The target was an Immunity protein 35 domain-containing protein from Streptomycetaceae.

Target sequence: MREQDEALQAAAAFLARSQRDTEPPLAIDTELVRESNGLLIVPYNSVQYLASREAREQLLDCWPILVDLERGDVRFGTLEERHLWKNTSA

Starting antibody Fv, numbered sequentially along each chain: VH: EVQLVQSGAEVKKPGSSVKVSCKASGGTSTNYLLSWVRQAPGQGLEWMGGITTLVDVTNYAQKFQGRVTITADESTSTAYMELSSLRSEDTAVYYCARLARGRYGILPISWGQGTLVTVSS VL: NFMLTQPHSVSESPGKTVTISCTRSSGNIDKYDVYWYQQRPGSAPTTVIYRGSERPSGVPDRFSGSIDSSSNSASLTISGLKTEDEADYYCQSQDDSILNWVFGGGTKLTVL

Co-folded model of the target and the binder:
């Protein structure tokens, strides 16, 4: 079982490793991080969207990072897992 | 580059429903906003509604609220627009249009080829 | 709710320059994306400008888009007009929800 701070650091490192030079700067959306069923659900978007919250800046393909709190596995969520995050803003 | 391929033309009677499909192919499996837009003969483009696929949120133009339903089946990369209680005024070409703005880049909106729906007695 | 207003028609000779305006009725136009679509008769629309001024791959550089905050308008400018540019042109924008699209009424461009 990983502490939430360690899990967030692992997610941030994973995001940084996944980022290509041609992509806009990305960051974790710390306001929407939550835990569910042994997973830490870590949304992310562009730095510009996170600063402005303006809809035109929002990237539409940022599948949340999932951290398995027991095993420590870090990955992007999938289409079939949308139920884990589709209500996070409510 | 994604291609949007729509279902074929339909002839419908007043009072019935139509369901038009829009399949994305040839692109990356990224989330997007998909809108449905119609164009009556000789008229301009009219937005009907849209869906964001990441969080499965829909919004509809007030004119169509209650008659239109937009859905997406992500396992087949296909979106659907269903319009019920058809009238002759609903005779139009129906387009899907896709906004993809993501890590991959900010892309121009892609358009489907259009689906003619004719409502006649 | 807002509206986008375009001239009904414009015309100009081959080789000349035309500008099509798109005026937003409320909200600052420079806060939102503006798209321009070309539609030839019998064809689906195609994007010629996105995000106010960006050109998709394959669109000639004689197509350009601009934003004028003082008049709350966007413009599509086509220089070096060709007869193949004869089409209907639509602007489109969004509000704070990207799910709410509004189209202008369209402008018929005639190239004499």

All structures and binding outcomes here were predicted by computation, not measured at the bench.

The first mutant carried VH T30N in CDR-H1, where the threonine had no consistent contact with the target. It ranked level with the starting design, which remained the current lead. The asparagine only grazed target W63, and a new hydrogen bond from VH N31 to the backbone of target L60 brought no evident benefit.

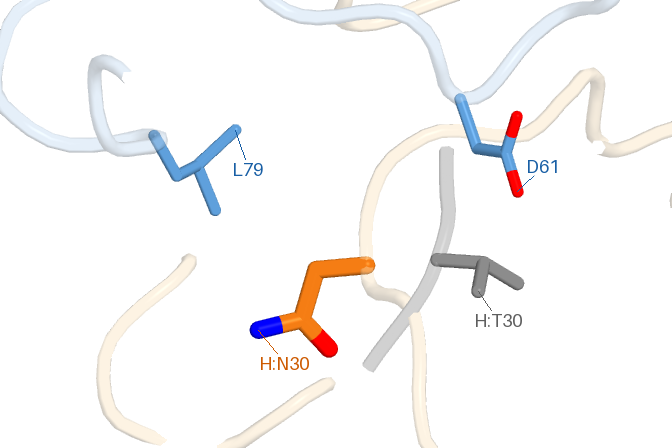
VH T30N near target D61 and L79, with the old side chain gray, the new one orange and the target residues blue. Here and below, any dashes link polar atoms that lie close in one sampled model; the text goes by what most predictions agree on, which may be fewer bonds.

Next, VH T30N was paired with VH V57T in CDR-H2, where the valine also lacked a stable contact. This mutant ranked higher and became the current lead. VH N30 brushed target D61 and W63, VH T57 made no lasting contact, and VH L99 came off target L60. Since T30N alone had been neutral, V57T probably mattered, by itself or in combination, but the contacts did not show why.

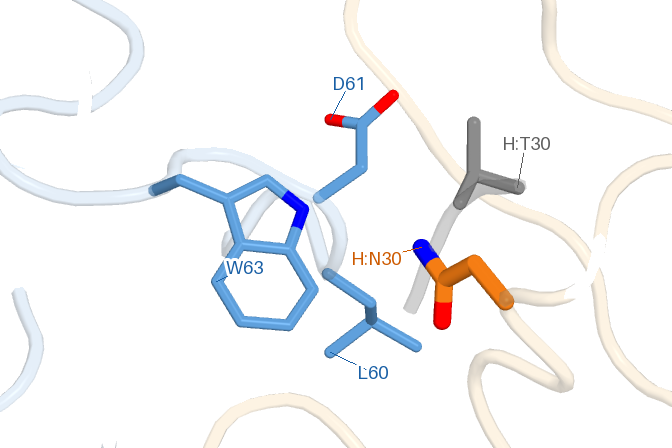
VH T30N beside target L60, D61 and W63.

VH L54G was tried with VL Y32F. The CDR-H2 leucine had packed against target C62 and W63, with its backbone hydrogen-bonded to W85, while the CDR-L1 tyrosine skimmed target R56. The pair ranked far lower, and no reliable bound structure emerged. Glycine removes a hydrophobic side chain and loosens the backbone, so L54G was the likelier cause, though it was not tested alone.

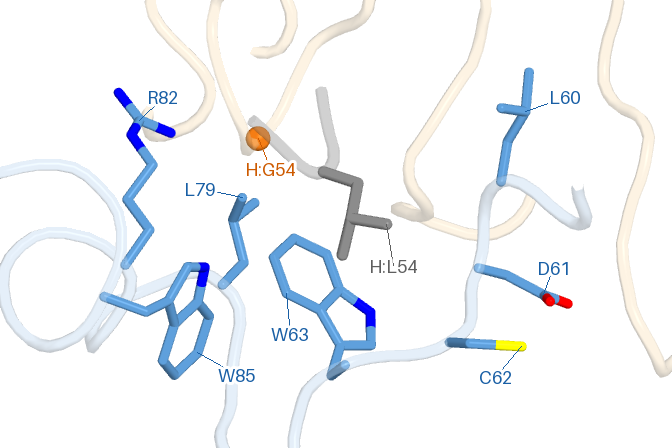
VH L54G with target L60, C62, W63 and W85.

Another mutant combined VH T53S in CDR-H2 with VH R103K and Y104R in CDR-H3. The threonine's backbone had hydrogen-bonded to target R82, and the tyrosine had rested on target R20. VH R103 had lain against target E23, L26, Y44 and D61, with a salt bridge to E23 and hydrogen bonds to S18, Y44 and D61. The combination ranked higher, so all three edits entered the current lead.

VH K103 occupied much the same site, keeping the bonds to target Y44 and D61 and adding C62, but giving up the salt bridge and S18. VH S53 bonded to target L60 and W63, while VH R104 found no steady partner. The smaller side chains at VH 53 and 103 may have let the loops settle differently, as VH N30 and N31 now packed against target W63 and D61, respectively. No single edit could be credited.

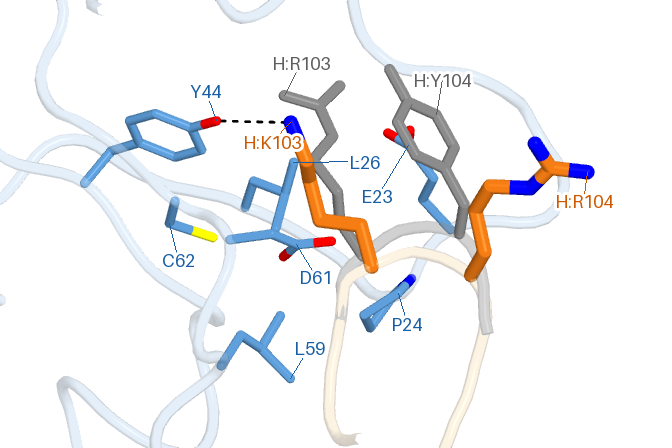
VH R103K and Y104R with target E23, L26, Y44, D61 and C62.

VH Y32F, VL K31P and VL D33G then changed both CDR1 loops. The tyrosine had lightly touched target L60 and R82, the lysine had grazed target E54 and R56, and the aspartate had sat against R56. This set ranked far below the current lead and could not be placed on the target with confidence. Proline and glycine may have distorted CDR-L1, which also lost a negative charge beside the target arginine.

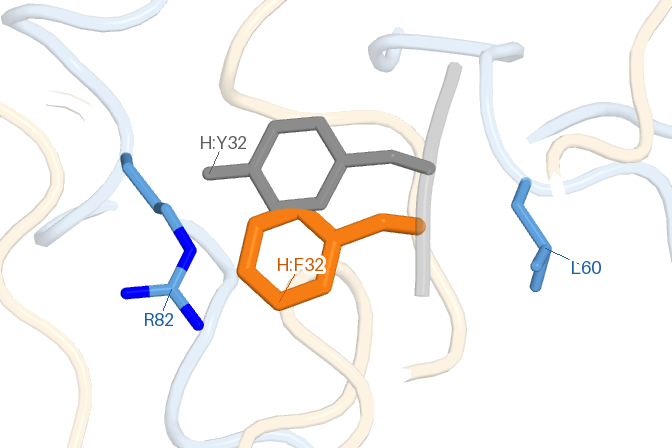
VH Y32F near target L60 and R82.

VH V55W was a single edit in CDR-H2, at a valine that only just reached target R82 and S89. It ranked higher and took over as the current lead. The tryptophan spread across target Q58, L60, W85 and S89 and hydrogen-bonded to T88, suggesting that the large indole filled space valine had left open. VH S53 lost its bonds to target L60 and W63, but VH L54 regained its packing on W63. Salt bridges also formed from VH D56 to target R82 and from VL D33 to target R56.

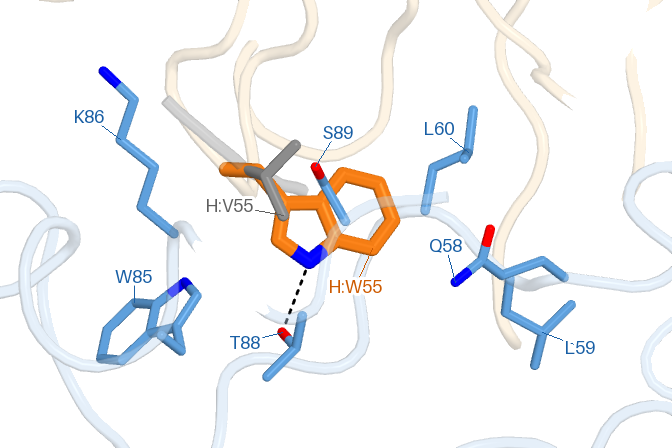
VH V55W among target Q58, L60, W85, T88 and S89.

VH R101Y came with VL K31H and S97M. The CDR-H3 arginine had hydrogen-bonded to the backbone of target A55, R56 and Q58 and packed against R56 and L60. The lysine had leaned on target E54, and the CDR-L3 serine had no regular partner. The mutant fell far lower in the ranking. VH Y101 lay along target E57 to L60 and kept the main-chain bond to L60, but lost arginine's side-chain bonds, a plausible cause. VL H31 gained a hydrogen bond to target E54, while the VL D33 salt bridge disappeared.

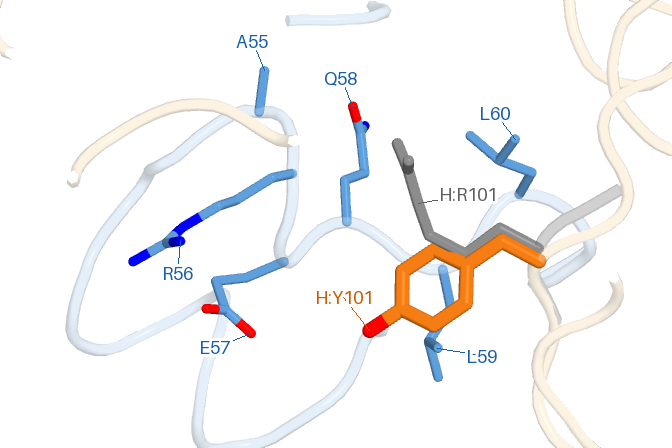
VH R101Y alongside target A55 to L60.

A light-chain mutant carried VL Y32F, R51P and S97I. The tyrosine had brushed target R56, and the serine had no stable contact. VL R51, in CDR-L2, had hydrogen-bonded to the backbone of target R56 despite their like charges. These edits ranked far lower. VL P51 made no steady contact, the VL D33 salt bridge broke, and VL I98 stopped packing on target A55. Any relief of charge repulsion was perhaps outweighed by the missing bond or by proline reshaping the loop.

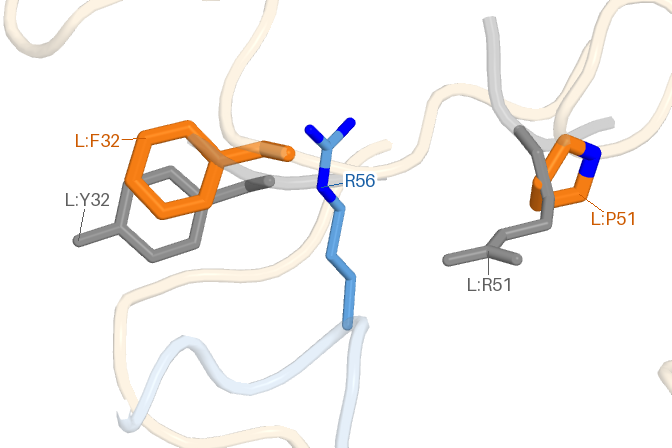
VL R51P and Y32F around target R56.

VH N31S, R101Q and R104D went in together. The asparagine had packed on target D61, VH R101 had held the target backbone around R56, and VH R104 had sat near the similarly charged target R20. The result ranked lower, even though VH D104 formed a salt bridge with target R20 and VH S31 bonded to target W63. VH Q101 preserved the backbone bonds but no longer packed on target R56, and VH W55 slipped off target Q58 and L60. That lost packing may have cost more than the polar contacts returned.

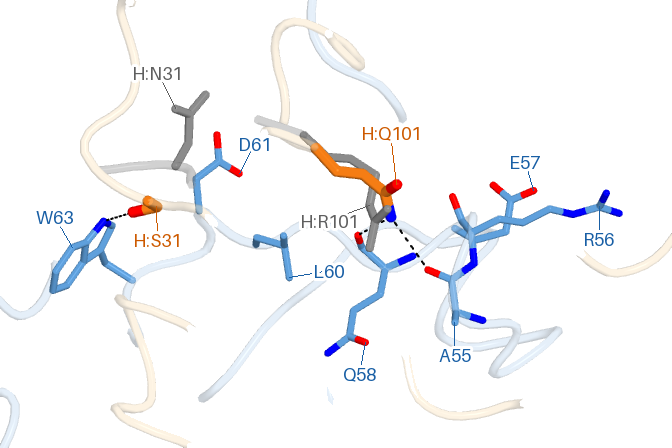
VH R101Q and N31S with target A55, R56, Q58, L60, D61 and W63.

In the mutant with VH S53M and VL D96Q, the original serine had bonded through its backbone to target R82, and the aspartate had grazed target A55. It ranked below the current lead. The methionine kept the backbone bond but added nothing, and the glutamine bonded to the backbone of target R53. VL K31 gained a salt bridge to target E54 as VL D33 lost its own, so the contacts gave no clear explanation.

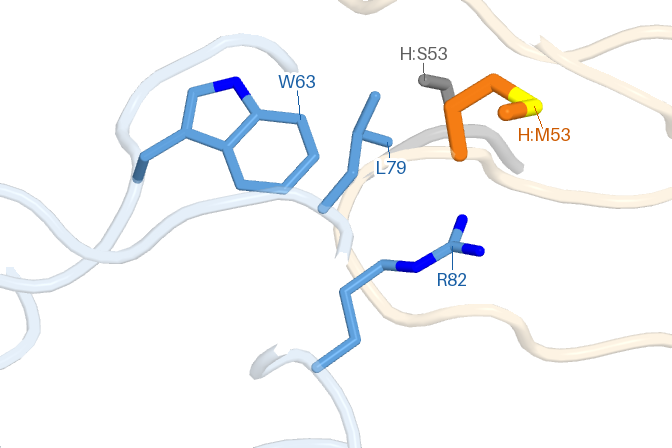
VH S53M near target W63, L79 and R82.

VH K103F replaced the lysine that lay against target E23, L26, D61 and C62 and hydrogen-bonded to Y44 and D61. On its own, this edit ranked far lower. The ring touched more of the target, adding P24 and L59, but made neither hydrogen bond. CDR-H2 also lost some packing and its salt bridge to target R82. With acidic target E23 and D61 nearby, the site seemed to prefer a flexible, positive donor such as lysine or arginine.

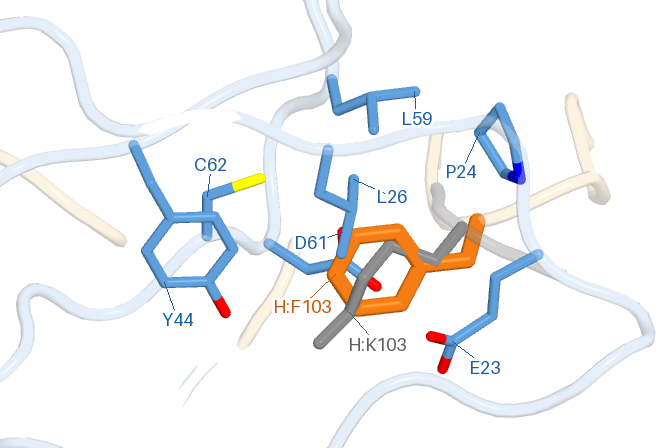
VH K103F among target E23, P24, L26, Y44, L59 and D61.

VH R101Y was also paired with VL D30E. The arginine had bonded to the main chain of target A55, R56 and Q58, and the aspartate's backbone had bonded to target R56. The pair ranked far beneath the current lead. The tyrosine again packed along target E57 to L60 without arginine's side-chain bonds, and VL E30 had no persistent contact. Both R101Y mutants thus pointed to those bonds, although neither isolated the edit.

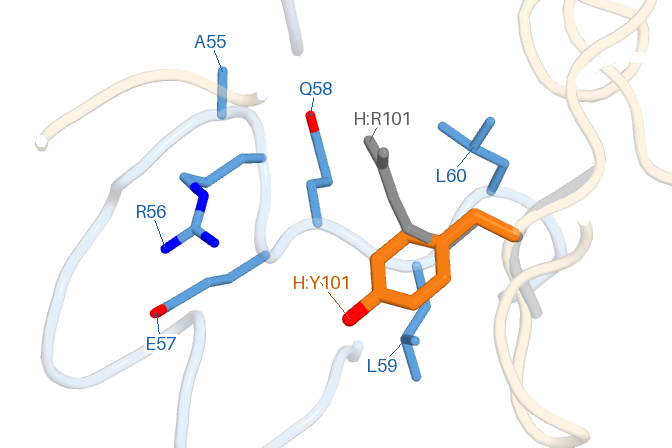
VH R101Y with target A55, R56, E57, Q58, L59 and L60.

VH L54K, W55V and D56G altered consecutive CDR-H2 residues. The leucine had contacted target L60, C62 and W63, the tryptophan had covered target Q58, L60, W85 and S89, and the aspartate had paired with target R82. This mutant ranked far lower, with no dependable binding mode. Putting a charge on a hydrophobic patch while removing the indole and a salt bridge probably left the loop little to hold on with.

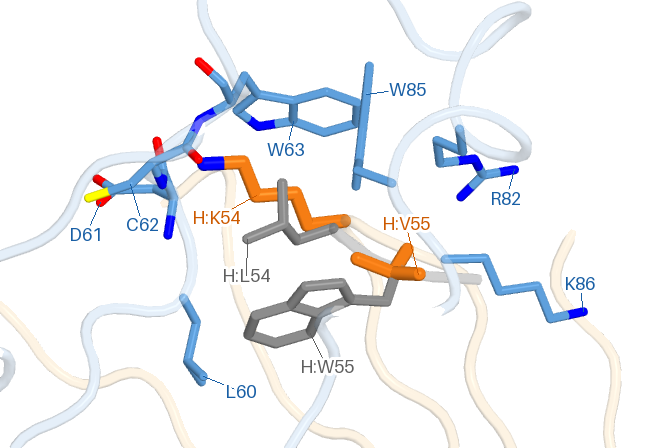
VH L54K and W55V, overlaid on the current lead's pose, with target L60, C62, W63, R82 and W85.

VH R104Q was combined with VL S97Y and I98L. The arginine had been close to target R20, the serine had no settled contact, and the isoleucine had rested on target A55. The ranking came out lower. The glutamine and tyrosine made only glancing contacts, while VL L98 packed on target A55 and L60. VH R101 lost its bond to target A55 and VL D33 its salt bridge, so the altered CDR-L3 may have disturbed its neighbors.

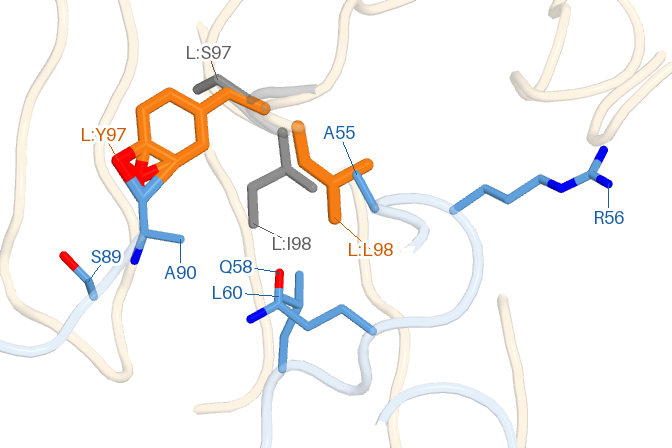
VL I98L and S97Y near target A55, R56, L60 and A90.

VL Y32D and I98L replaced a tyrosine that skimmed target R56 and the isoleucine on target A55. Together they ranked far lower. The new residues made much the same contacts as the old, but VL K31 came off target E54 and VL D33 lost its salt bridge. The tyrosine may have supported the shape of CDR-L1, though the contacts hardly explained so large a drop.

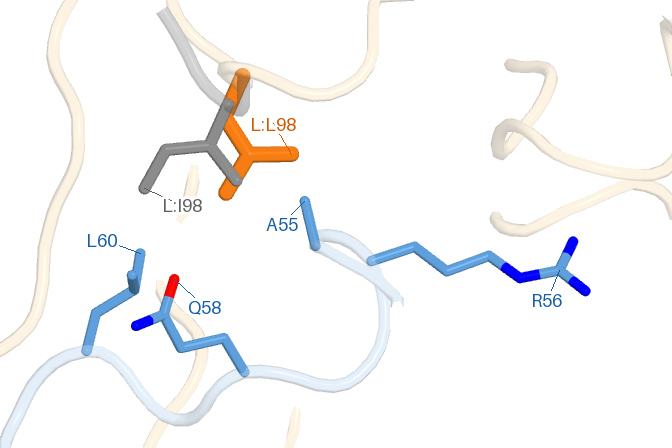
VL I98L with target A55, R56, Q58 and L60.

The best design overall was therefore the one that added VH V55W to VH T30N, T53S, V57T, R103K and Y104R, with VL unchanged. It ranked far higher than the start in predicted binding, and its interface was modelled with confidence.

Final sequence: VH: EVQLVQSGAEVKKPGSSVKVSCKASGGTSNNYLLSWVRQAPGQGLEWMGGITSLWDTTNYAQKFQGRVTITADESTSTAYMELSSLRSEDTAVYYCARLARGKRGILPISWGQGTLVTVSS VL: NFMLTQPHSVSESPGKTVTISCTRSSGNIDKYDVYWYQQRPGSAPTTVIYRGSERPSGVPDRFSGSIDSSSNSASLTISGLKTEDEADYYCQSQDDSILNWVFGGGTKLTVL

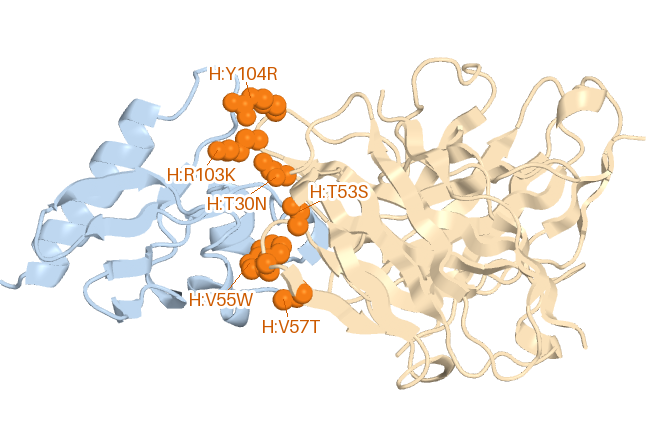
The whole final complex, with the target pale blue, the binder pale orange and the side chains that differ from the start as orange spheres.

For this target, the predictions favored a hydrophobic CDR-H2, with leucine at VH 54 against target L60, C62 and W63 and tryptophan at VH 55 spanning target L60 and W85. Acidic VH D56 and framework VH E74 complemented target R82. In CDR-H3, they favored arginine at VH 101 to bond with the target backbone at A55, R56 and Q58, and a flexible cation at VH 103 near target E23, Y44 and D61. On the light chain, they favored keeping VL D30, D33 and R51 around target R56, and VL I98 on target A55.

The predictions went against aromatic rings at VH 101 or 103, glycine or lysine at VH 54, proline or glycine in the VL loops around target R56, and combinations that replaced VL Y32 or broke the VL D33 salt bridge. Most of these lessons came from grouped edits, so the firmest predicted preferences were tryptophan over valine at VH 55 and lysine over phenylalanine at VH 103.